Side-chain chemistry of a minibinder against phosphatidylethanolamine-binding protein

The site on phosphatidylethanolamine-binding protein posed a mixed chemical problem. Built mostly from loops, it set tryptophans and prolines beside acidic and basic side chains, so a binder had to cover nonpolar surface while accommodating polar groups that water would otherwise satisfy. All structures and binding outcomes described here were computed, and none was measured.

Target sequence: MPLTLSSPAFHHNEEIPQKYTCEGTEVSPPLDVSNPPEGTKSFALIVDDPDAPDPKAPKMTWIHWVFYNLPVNVSTIPEKSAAAPAGSLPGLNSWKKIGYGGPCPPIGQHRYFHKLYALDILLPDLKNPGKEKLLDAMKGHILEEATLIGLYQKRKH

Starting minibinder, 69 residues: QEEKHYVYLMKLWRLMVKLYRNGVSNKERRRLARKALKKMVKEDGTDFSDEEREEILQEVFDAFDEAFN

Computed backbone of the complex, before any changes:
Amino acid sequence: MPLTLSSPAFHHNEEIPQKYTCEGTEVSPPLDVSNPPEGTKSFALIVDDPDAPDPKAPKMTWIHWVFYNLPVNVSTIPEKSAAAPAGSLPGLNSWKKIGYGGPCPPIGQHRYFHKLYALDILLPDLKNPGKEKLLDAMKGHILEEATLIGLYQKRKH
Amino acid sequence: QEEKHYVYLMKLWRLMVKLYRNGVSNKERRRLARKALKKMVKEDGTDFSDEEREEILQEVFDAFDEAFN
Repeated sequence: MPLTLSSPAFHHNEEIPQKYTCEGTEVSPPLDVSNPPEGTKSFALIVDDPDAPDPKAPKMTWIHWVFYNLPVNVSTIPEKSAAAPAGSLPGLNSWKKIGYGGPCPPIGQHRYFHKLYALDILLPDLKNPGKEKLLDAMKGHILEEATLIGLYQKRKH
Repeated sequence: QEEKHYVYLMKLWRLMVKLYRNGVSNKERRRLARKALKKMVKEDGTDFSDEEREEILQEVFDAFDEAFN
């Protein structure tokens, strides 16, 4: 059984509810982790959007959430896990804040990649790393990855 | 790898959306967006010129008017 990241709030390749976006309360969505490989010592999560600002003319990847050292015994990540889920350490998003920032696409429907990494180590405190510093620290330690993609397009008014 | 004004467009867009959802008028949203951009500096630590700020703001305002009228 492969490592799997899922959400009770949205299915893979389906719309993220407005609640979790800049158009709602912007709390983090609930996530479920299943089937970690043997040897897993911790999890890391990076949520990013490669379609910014416009999927028809993307210019950058926008980072929405970074955390690491999630304990291996965690199978549920509750909604409203502001900076990071309990037991884990936070990193920086592209707004230069620790914690979750919700989908806020200015143009078109964007894809929000929730990438979970099962690691064979616990990382040292990297002191609020961005995506690239976290990826560098994980190099050679990733046992398996899982991806959950949510979609969001701003509501018409 | 042009990290041009798009970082600042994304930041200002979120601000404008949050203000709109809180019922802040168009005039006041634009004033607050302009104020917020004045507090920002470029990635290299230098200030934006007046022309650069107006370009970024006009792009955000045009996109916001089209999306939210």

The starting binder lay against the site mainly through helix 1, with further contact around the end of helix 3. Each trial was made from, and compared with, the best design so far, called the baseline. Residues belong to the binder unless identified as the target's.

In trial 1, Arg14→Lys and Val17→Met left the predicted affinity about unaltered, and neither was kept. On helix 1, Lys14 reproduced the arginine's salt bridge to target Glu26 and its packing against target Trp95 and Cys104. Met17 added target Glu23 to the valine's contacts with target Cys22 and Cys104, without evident net benefit.

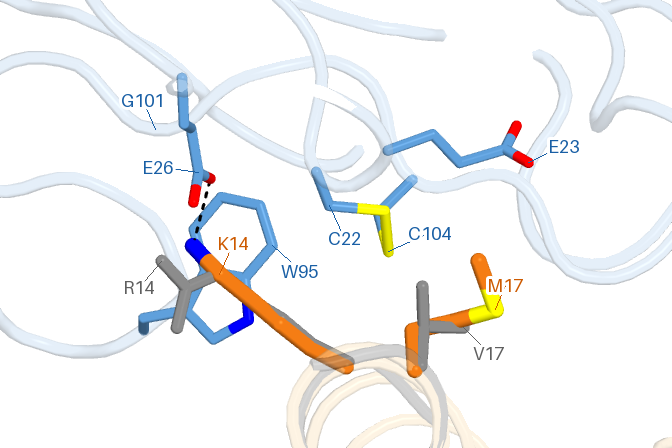
Arg14→Lys and Val17→Met near target Cys22, Glu23, Glu26 and Trp95, with old side chains gray, new ones orange and target residues blue. Here and below, any dashes link polar atoms that lie close in one sampled model; the text counts only contacts that most of the models share.

Trial 2 combined Lys11→Ile, Arg14→His and Val17→Thr, which raised affinity in silico and became the baseline. His14 replaced the salt bridge to target Glu26 with a hydrogen bond and direct packing, while staying against target Trp95 and Cys104. A compact polar ring may suit a carboxylate bordered by nonpolar surface, although its contribution was not isolated. Ile11 kept target Trp62 but left target Trp95, and Thr17 preserved the valine's contacts.

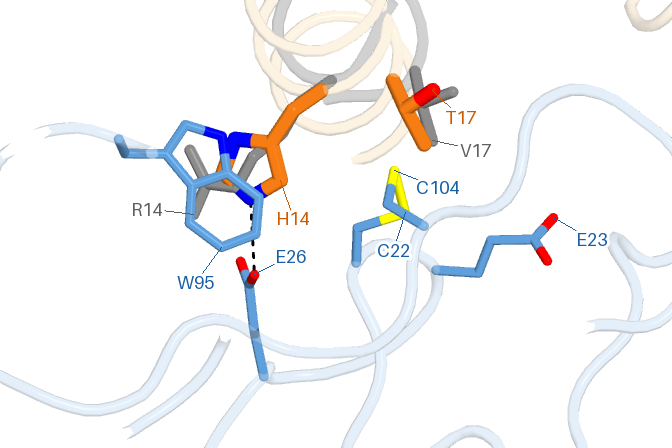
Arg14→His and Val17→Thr beside target Cys22, Glu26, Trp95 and Cys104.

In trial 3, the mutant carrying Trp13→Asn and Ala67→Val looked like an improvement in the model, and both swaps were retained. The tryptophan had rested on target Cys104, Pro106 and Lys154. The much smaller Asn13 kept the proline contact and hydrogen-bonded to the target's Cys104 backbone and Lys154, suggesting that polar fit mattered more here than bulk. Val67, on helix 3, met target Lys154 as alanine had. Thr17 also gained a hydrogen bond to that lysine, and Leu9 reached target Pro106.

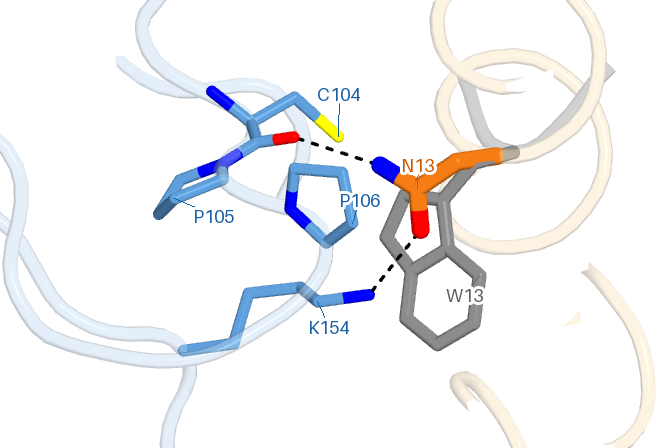
Trp13→Asn beside target Cys104, Pro105, Pro106 and Lys154.

Predicted binding with Tyr6→Phe, Ile11→Leu and Asn69→Ser held in trial 4, and the baseline stayed. Phe6 lay against target Pro53 and Lys59 just as tyrosine had, so the hydroxyl appeared dispensable. Leu11 reached target Trp95 as well as Trp62, while the terminal Ser69 gave up a marginal contact with target Lys156.

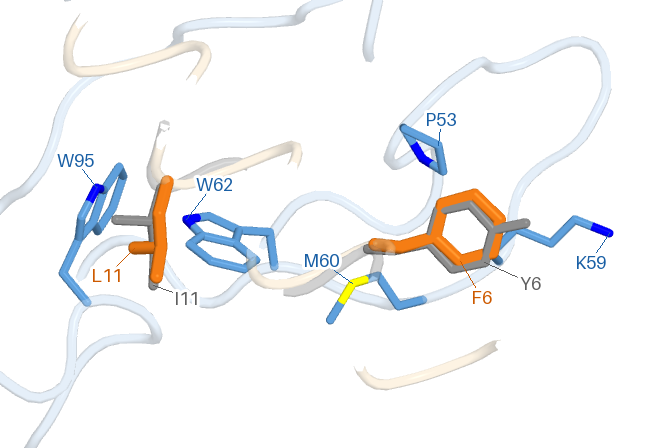
Tyr6→Phe and Ile11→Leu with target Pro53, Lys59, Trp62 and Trp95.

In trial 5, Asn13→Gln and Glu66→Trp compromised the predicted affinity and were discarded. Gln13 still met target Pro106 but lost the hydrogen bonds to target Cys104 and Lys154, probably because the extra methylene displaced its amide. On helix 3, Trp66 lost the glutamate's packing against target Ile107 and only grazed target Lys156, which may also have contributed.

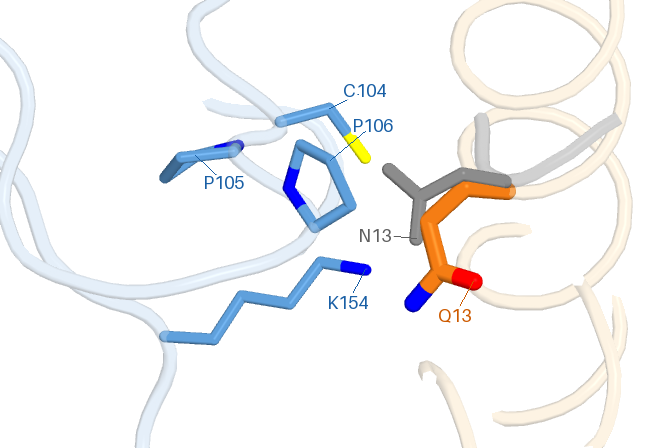
Asn13→Gln near target Cys104, Pro106 and Lys154.

Trial 6 introduced Ile11→Leu, Lys18→Glu and Glu66→Met, which lowered affinity in silico and were not kept. Lys18 had formed a salt bridge with target Glu26, whereas Glu18 carried the same charge as that residue and found no stable partner. Met66 left target Ile107, and Leu11 again touched target Trp62 and Trp95. Since leucine had been tolerated earlier, the charge reversal was a likelier cause.

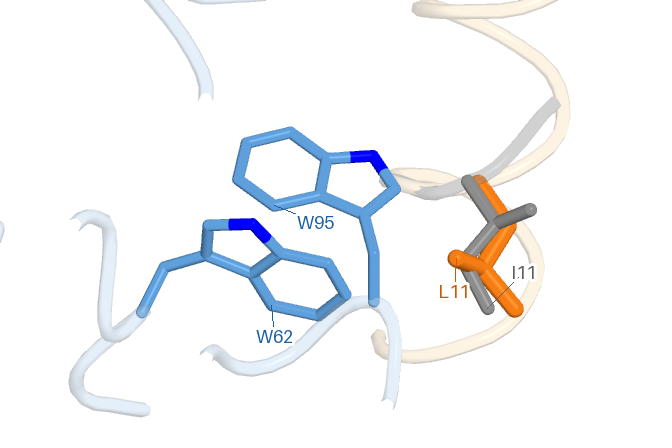
Ile11→Leu beside target Trp62 and Trp95.

In trial 7, the Asn13→Tyr and Thr17→Tyr mutant looked like a step backward in the model and was set aside. Tyr13 spread over target Cys104, Pro105 and Pro106 without the asparagine's hydrogen bonds. Tyr17 bonded to target Glu23 in place of target Lys154, and the salt bridges from Lys18 and Arg21 to target Glu26 and Glu23 disappeared. Added aromatic surface apparently did not repay the disrupted polar network.

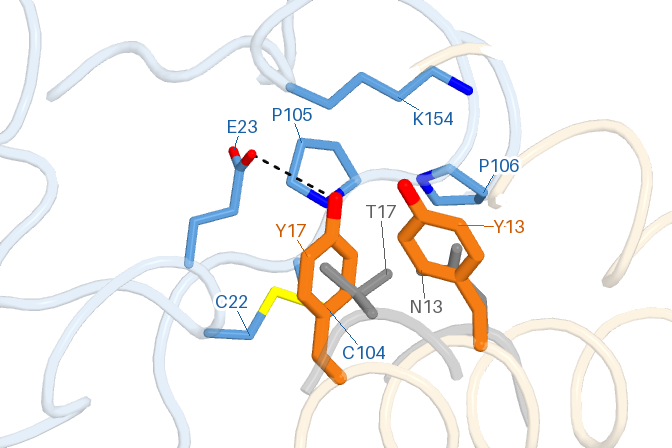
Asn13→Tyr and Thr17→Tyr with target Glu23, Cys104, Pro106 and Lys154.

Predicted binding with His14→Asn, Lys18→Arg and Ala63→Gly worsened sharply in trial 8, leaving the baseline unchanged. Asn14 stayed against target Trp95 and Cys104 but no longer engaged target Glu26, perhaps being too short. Arg18 preserved the salt bridge to that glutamate. Gly63 lost only a faint contact with target Pro106, although glycine could also have destabilized helix 3.

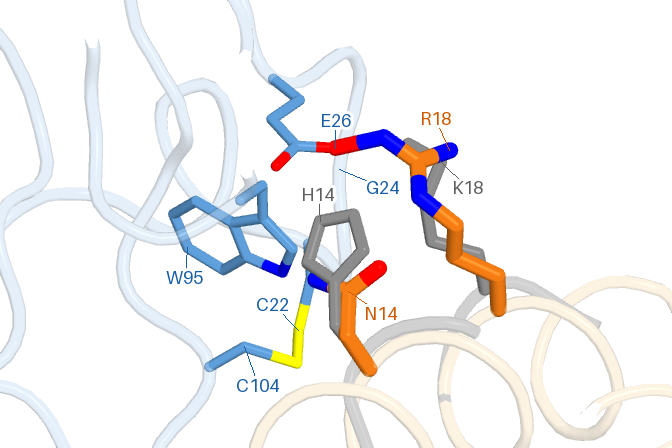
His14→Asn and Lys18→Arg near target Glu26, Trp95 and Cys104.

In trial 9, Ile11→Val and Phe68→Leu reduced the predicted affinity and were dropped. Val11 retained the contact with target Trp62. In the binder's terminal loop, Phe68 had lain along target Lys154, Arg155 and Lys156, whereas leucine merely brushed target His157. A broad ring may cover those long side chains better, but Arg21 also lost its salt bridge to target Glu23.

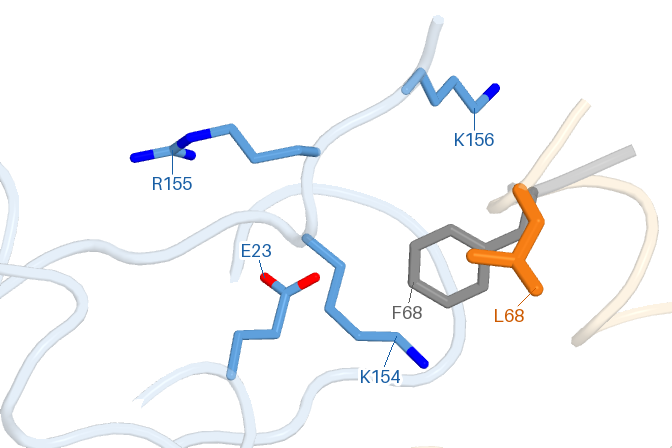
Phe68→Leu beside target Lys154, Arg155 and Lys156.

Trial 10 combined Val7→Leu, Asn13→Phe and Glu66→Trp, which greatly lowered affinity in silico and were rejected. Leu7 kept the valine's contacts with target Met60 and Trp62, and position 66 shifted from target Ile107 to Lys156. Phe13 covered target Cys104, Pro106 and Lys154 much like the original tryptophan. Its ring could not replace the asparagine's hydrogen bonds, again suggesting a need for a small polar residue.

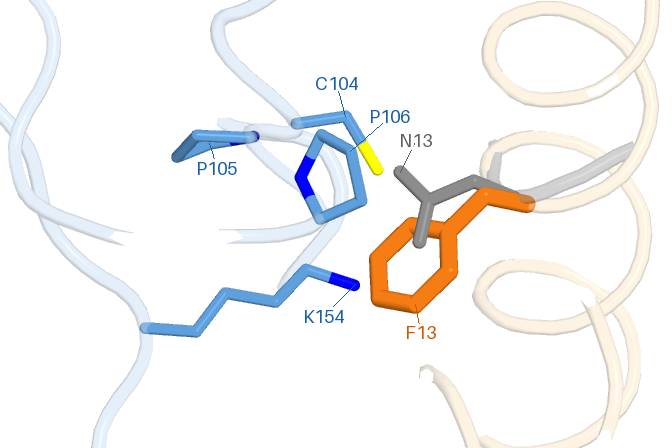
Asn13→Phe with target Cys104, Pro106 and Lys154.

In trial 11, the Val7→Phe and Ile11→Phe mutant looked like a setback in the model and was not adopted. Phe7 kept target Trp62 but exchanged target Met60 for Lys96, while Phe11 moved from target Trp62 to Trp95. Two rings one helical turn apart may have been too bulky to settle on this patch.

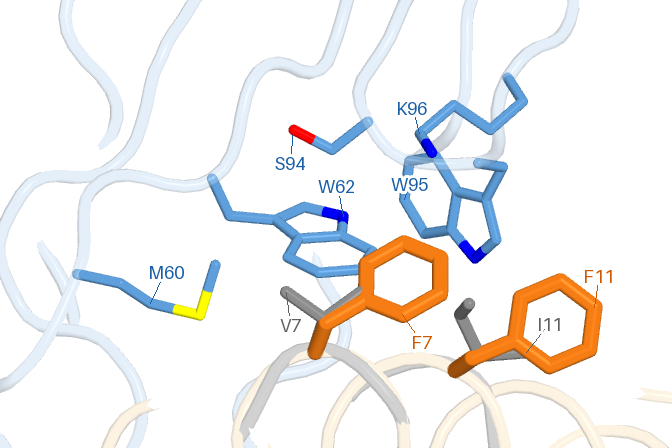
Val7→Phe and Ile11→Phe near target Met60, Trp62, Trp95 and Lys96.

Predicted binding with Val7→Thr and Arg21→Tyr improved in trial 12, giving a new baseline. Arg21 had made a salt bridge to target Glu23 and hydrogen bonds to the target's Arg155 backbone and His157. Tyr21 rested against target Glu23 and hydrogen-bonded to it and to target His157. That histidine also gained a backbone-to-backbone hydrogen bond with Val67 and packing from Phe68, so the target's terminal segment may have been better seated. Thr7 kept target Trp62 but lost target Met60, and Lys4 came near the like-charged target Lys96.

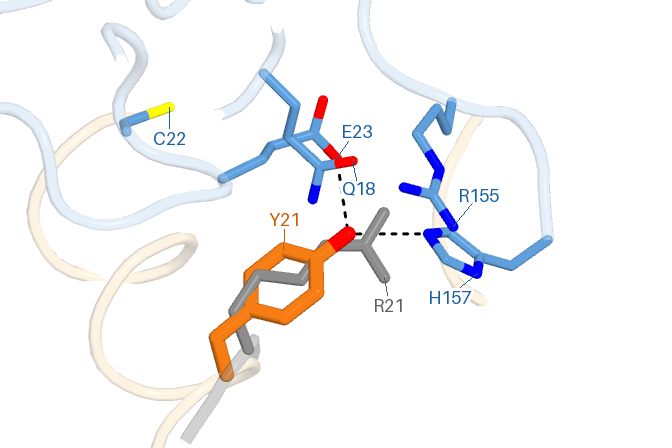
Arg21→Tyr beside target Glu23, Arg155 and His157.

In trial 13, Ile11→Arg and Tyr20→His left the predicted affinity essentially unaltered and were not carried forward. Arg11 extended from target Trp62 to Trp95 and Lys96 and hydrogen-bonded to the target's Ser94 backbone. Repulsion from target Lys96 may have offset these additions. His20 lost only a slight contact with target His157.

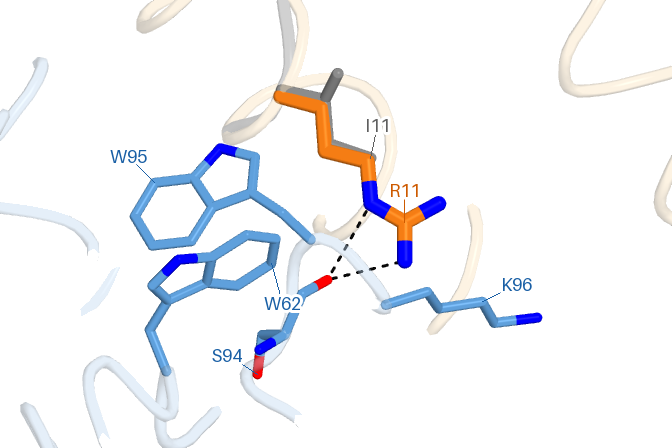
Ile11→Arg with target Trp62, Ser94, Trp95 and Lys96.

Trial 14 introduced His14→Asn, Glu66→Met and Asn69→Phe, which lowered affinity steeply in silico and were discarded. Asn14 again lost both the hydrogen bond and the packing with target Glu26. Positions 66 and 69 had little contact with the target before or after. This second large decline, with different accompanying swaps, strengthened the inference that position 14 needed to engage the glutamate.

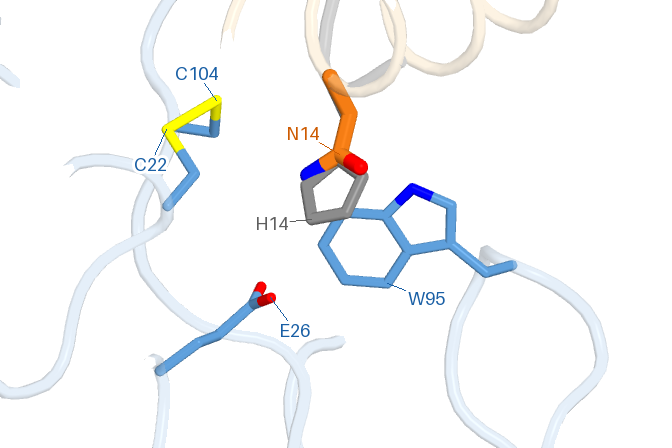
His14→Asn beside target Cys22, Glu26, Trp95 and Cys104.

In trial 15, the mutant carrying Glu3→Arg, Ile11→Thr and Phe68→Gln looked like a large step backward in the model, and the baseline stood. Arg3 made fuller contact with target Met60, but Thr11 only skimmed target Trp62, where isoleucine had packed. Gln68 hydrogen-bonded to target His157 while losing target Lys154, and Leu9 shifted from target Pro106 to Pro53. Weaker nonpolar packing at both ends of the interface was a plausible explanation.

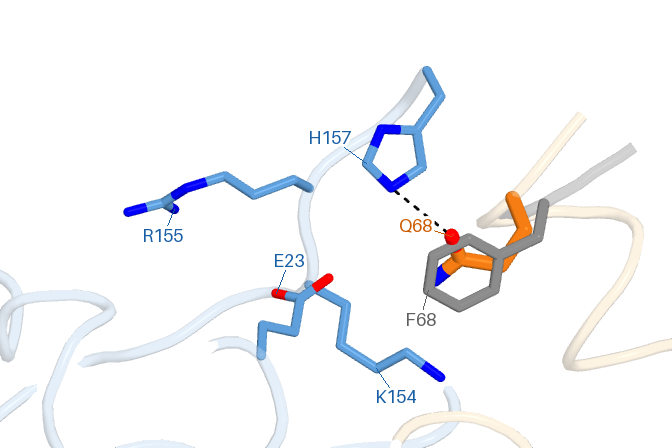
Phe68→Gln near target Lys154, Arg155 and His157.

Predicted binding with Tyr20→Met, Ala63→Leu and Glu66→Gln worsened in trial 16, and none was retained. Ala63 had sat against target Ile107, whereas the larger leucine made only glancing contact with target Pro106 and Ile107. Positions 20 and 66 remained peripheral. A small residue may let helix 3 approach more closely, but these modest contact changes did not clearly explain the result.

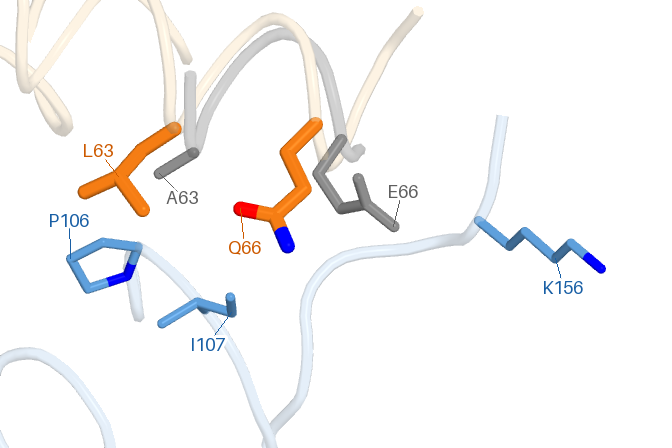
Ala63→Leu and Glu66→Gln with target Pro106, Ile107 and Lys156.

In trial 17, Phe64→His and Phe68→Asp compromised the predicted affinity and were dropped. Position 64 scarcely reached target Lys154 in either form. Asp68 lost the ring's packing against target Lys154 and His157 and formed no salt bridge with this basic segment, suggesting that opposite charge alone could not replace aromatic contact.

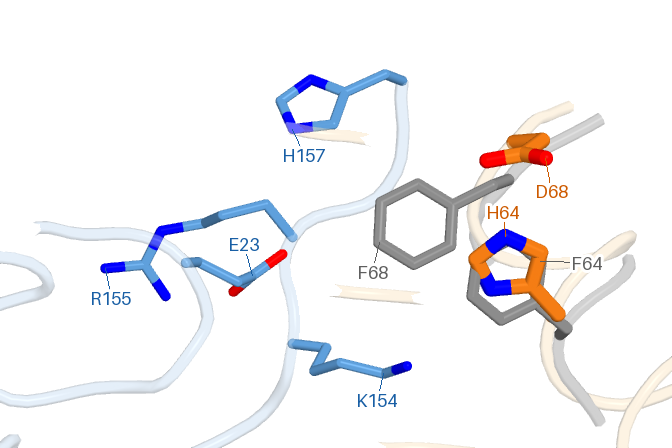
Phe64→His and Phe68→Asp near target Lys154, Arg155 and His157.

Trial 18 combined Tyr20→Phe and Glu66→Ala, which did not appreciably alter affinity in silico, so the baseline remained. Phe20 lay more fully against target His157 than tyrosine had. Ala66, like the glutamate, only grazed target Lys156, implying that the acidic side chain contributed little in this background.

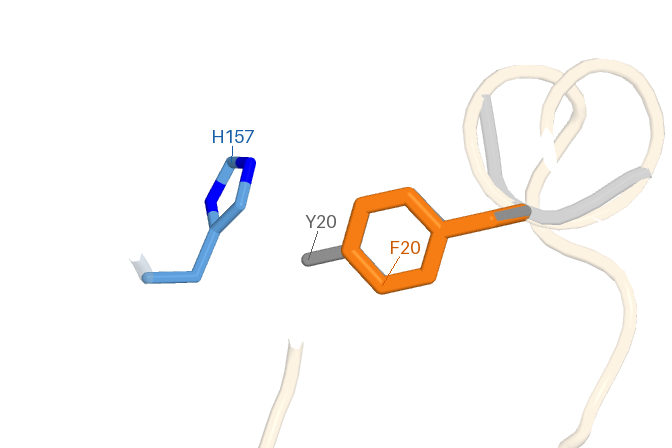
Tyr20→Phe beside target His157.

The best design overall came from trial 12 and carried Val7→Thr, Lys11→Ile, Trp13→Asn, Arg14→His, Val17→Thr, Arg21→Tyr and Ala67→Val. It was predicted to bind far better than the starting design, and its interface was modelled with confidence.

Final sequence: QEEKHYTYLMILNHLMTKLYYNGVSNKERRRLARKALKKMVKEDGTDFSDEEREEILQEVFDAFDEVFN

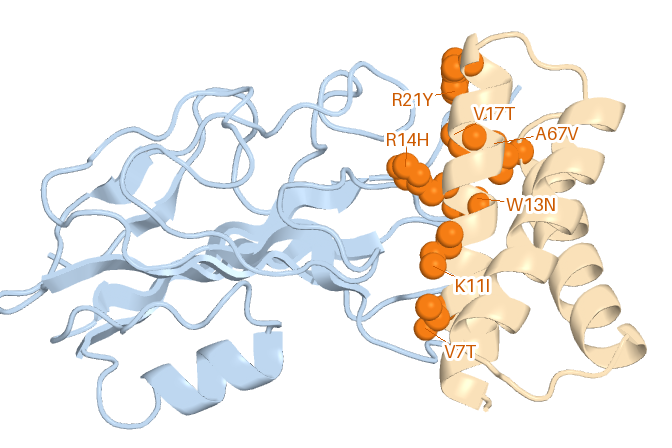
The final complex, with the target pale blue, the binder pale orange and side chains that differ from the start as orange spheres.

Because swaps always came in groups, preferences at single positions remained inferences. The predictions favored compact polar side chains at the center of helix 1: Asn13 bonding to the target's Cys104 backbone and Lys154, His14 engaging target Glu26 beside Trp95, and Thr17 also bonding to target Lys154. Further along, they favored a positive residue at 18 for target Glu26, and Tyr21 linking target Glu23 and His157.

Around this center, the favored designs kept nonpolar packing. An aromatic ring at 6 covered target Pro53 and Lys59, Thr7 and Ile11 met target Trp62, and Met10, which was never varied, lay among target Ala52, Pro53, Trp62 and Pro106. Near the binder's other end, Ala63 met target Ile107, while Val67 and Phe68 held target Lys154 and His157. Leucine or arginine at 11, histidine or phenylalanine at 20 and alanine at 66 appeared tolerable. The predictions disfavored designs with glutamine or an aromatic ring at 13, asparagine at 14, an acid at 18, paired phenylalanines at 7 and 11, glycine or leucine at 63, or a nonaromatic residue at 68.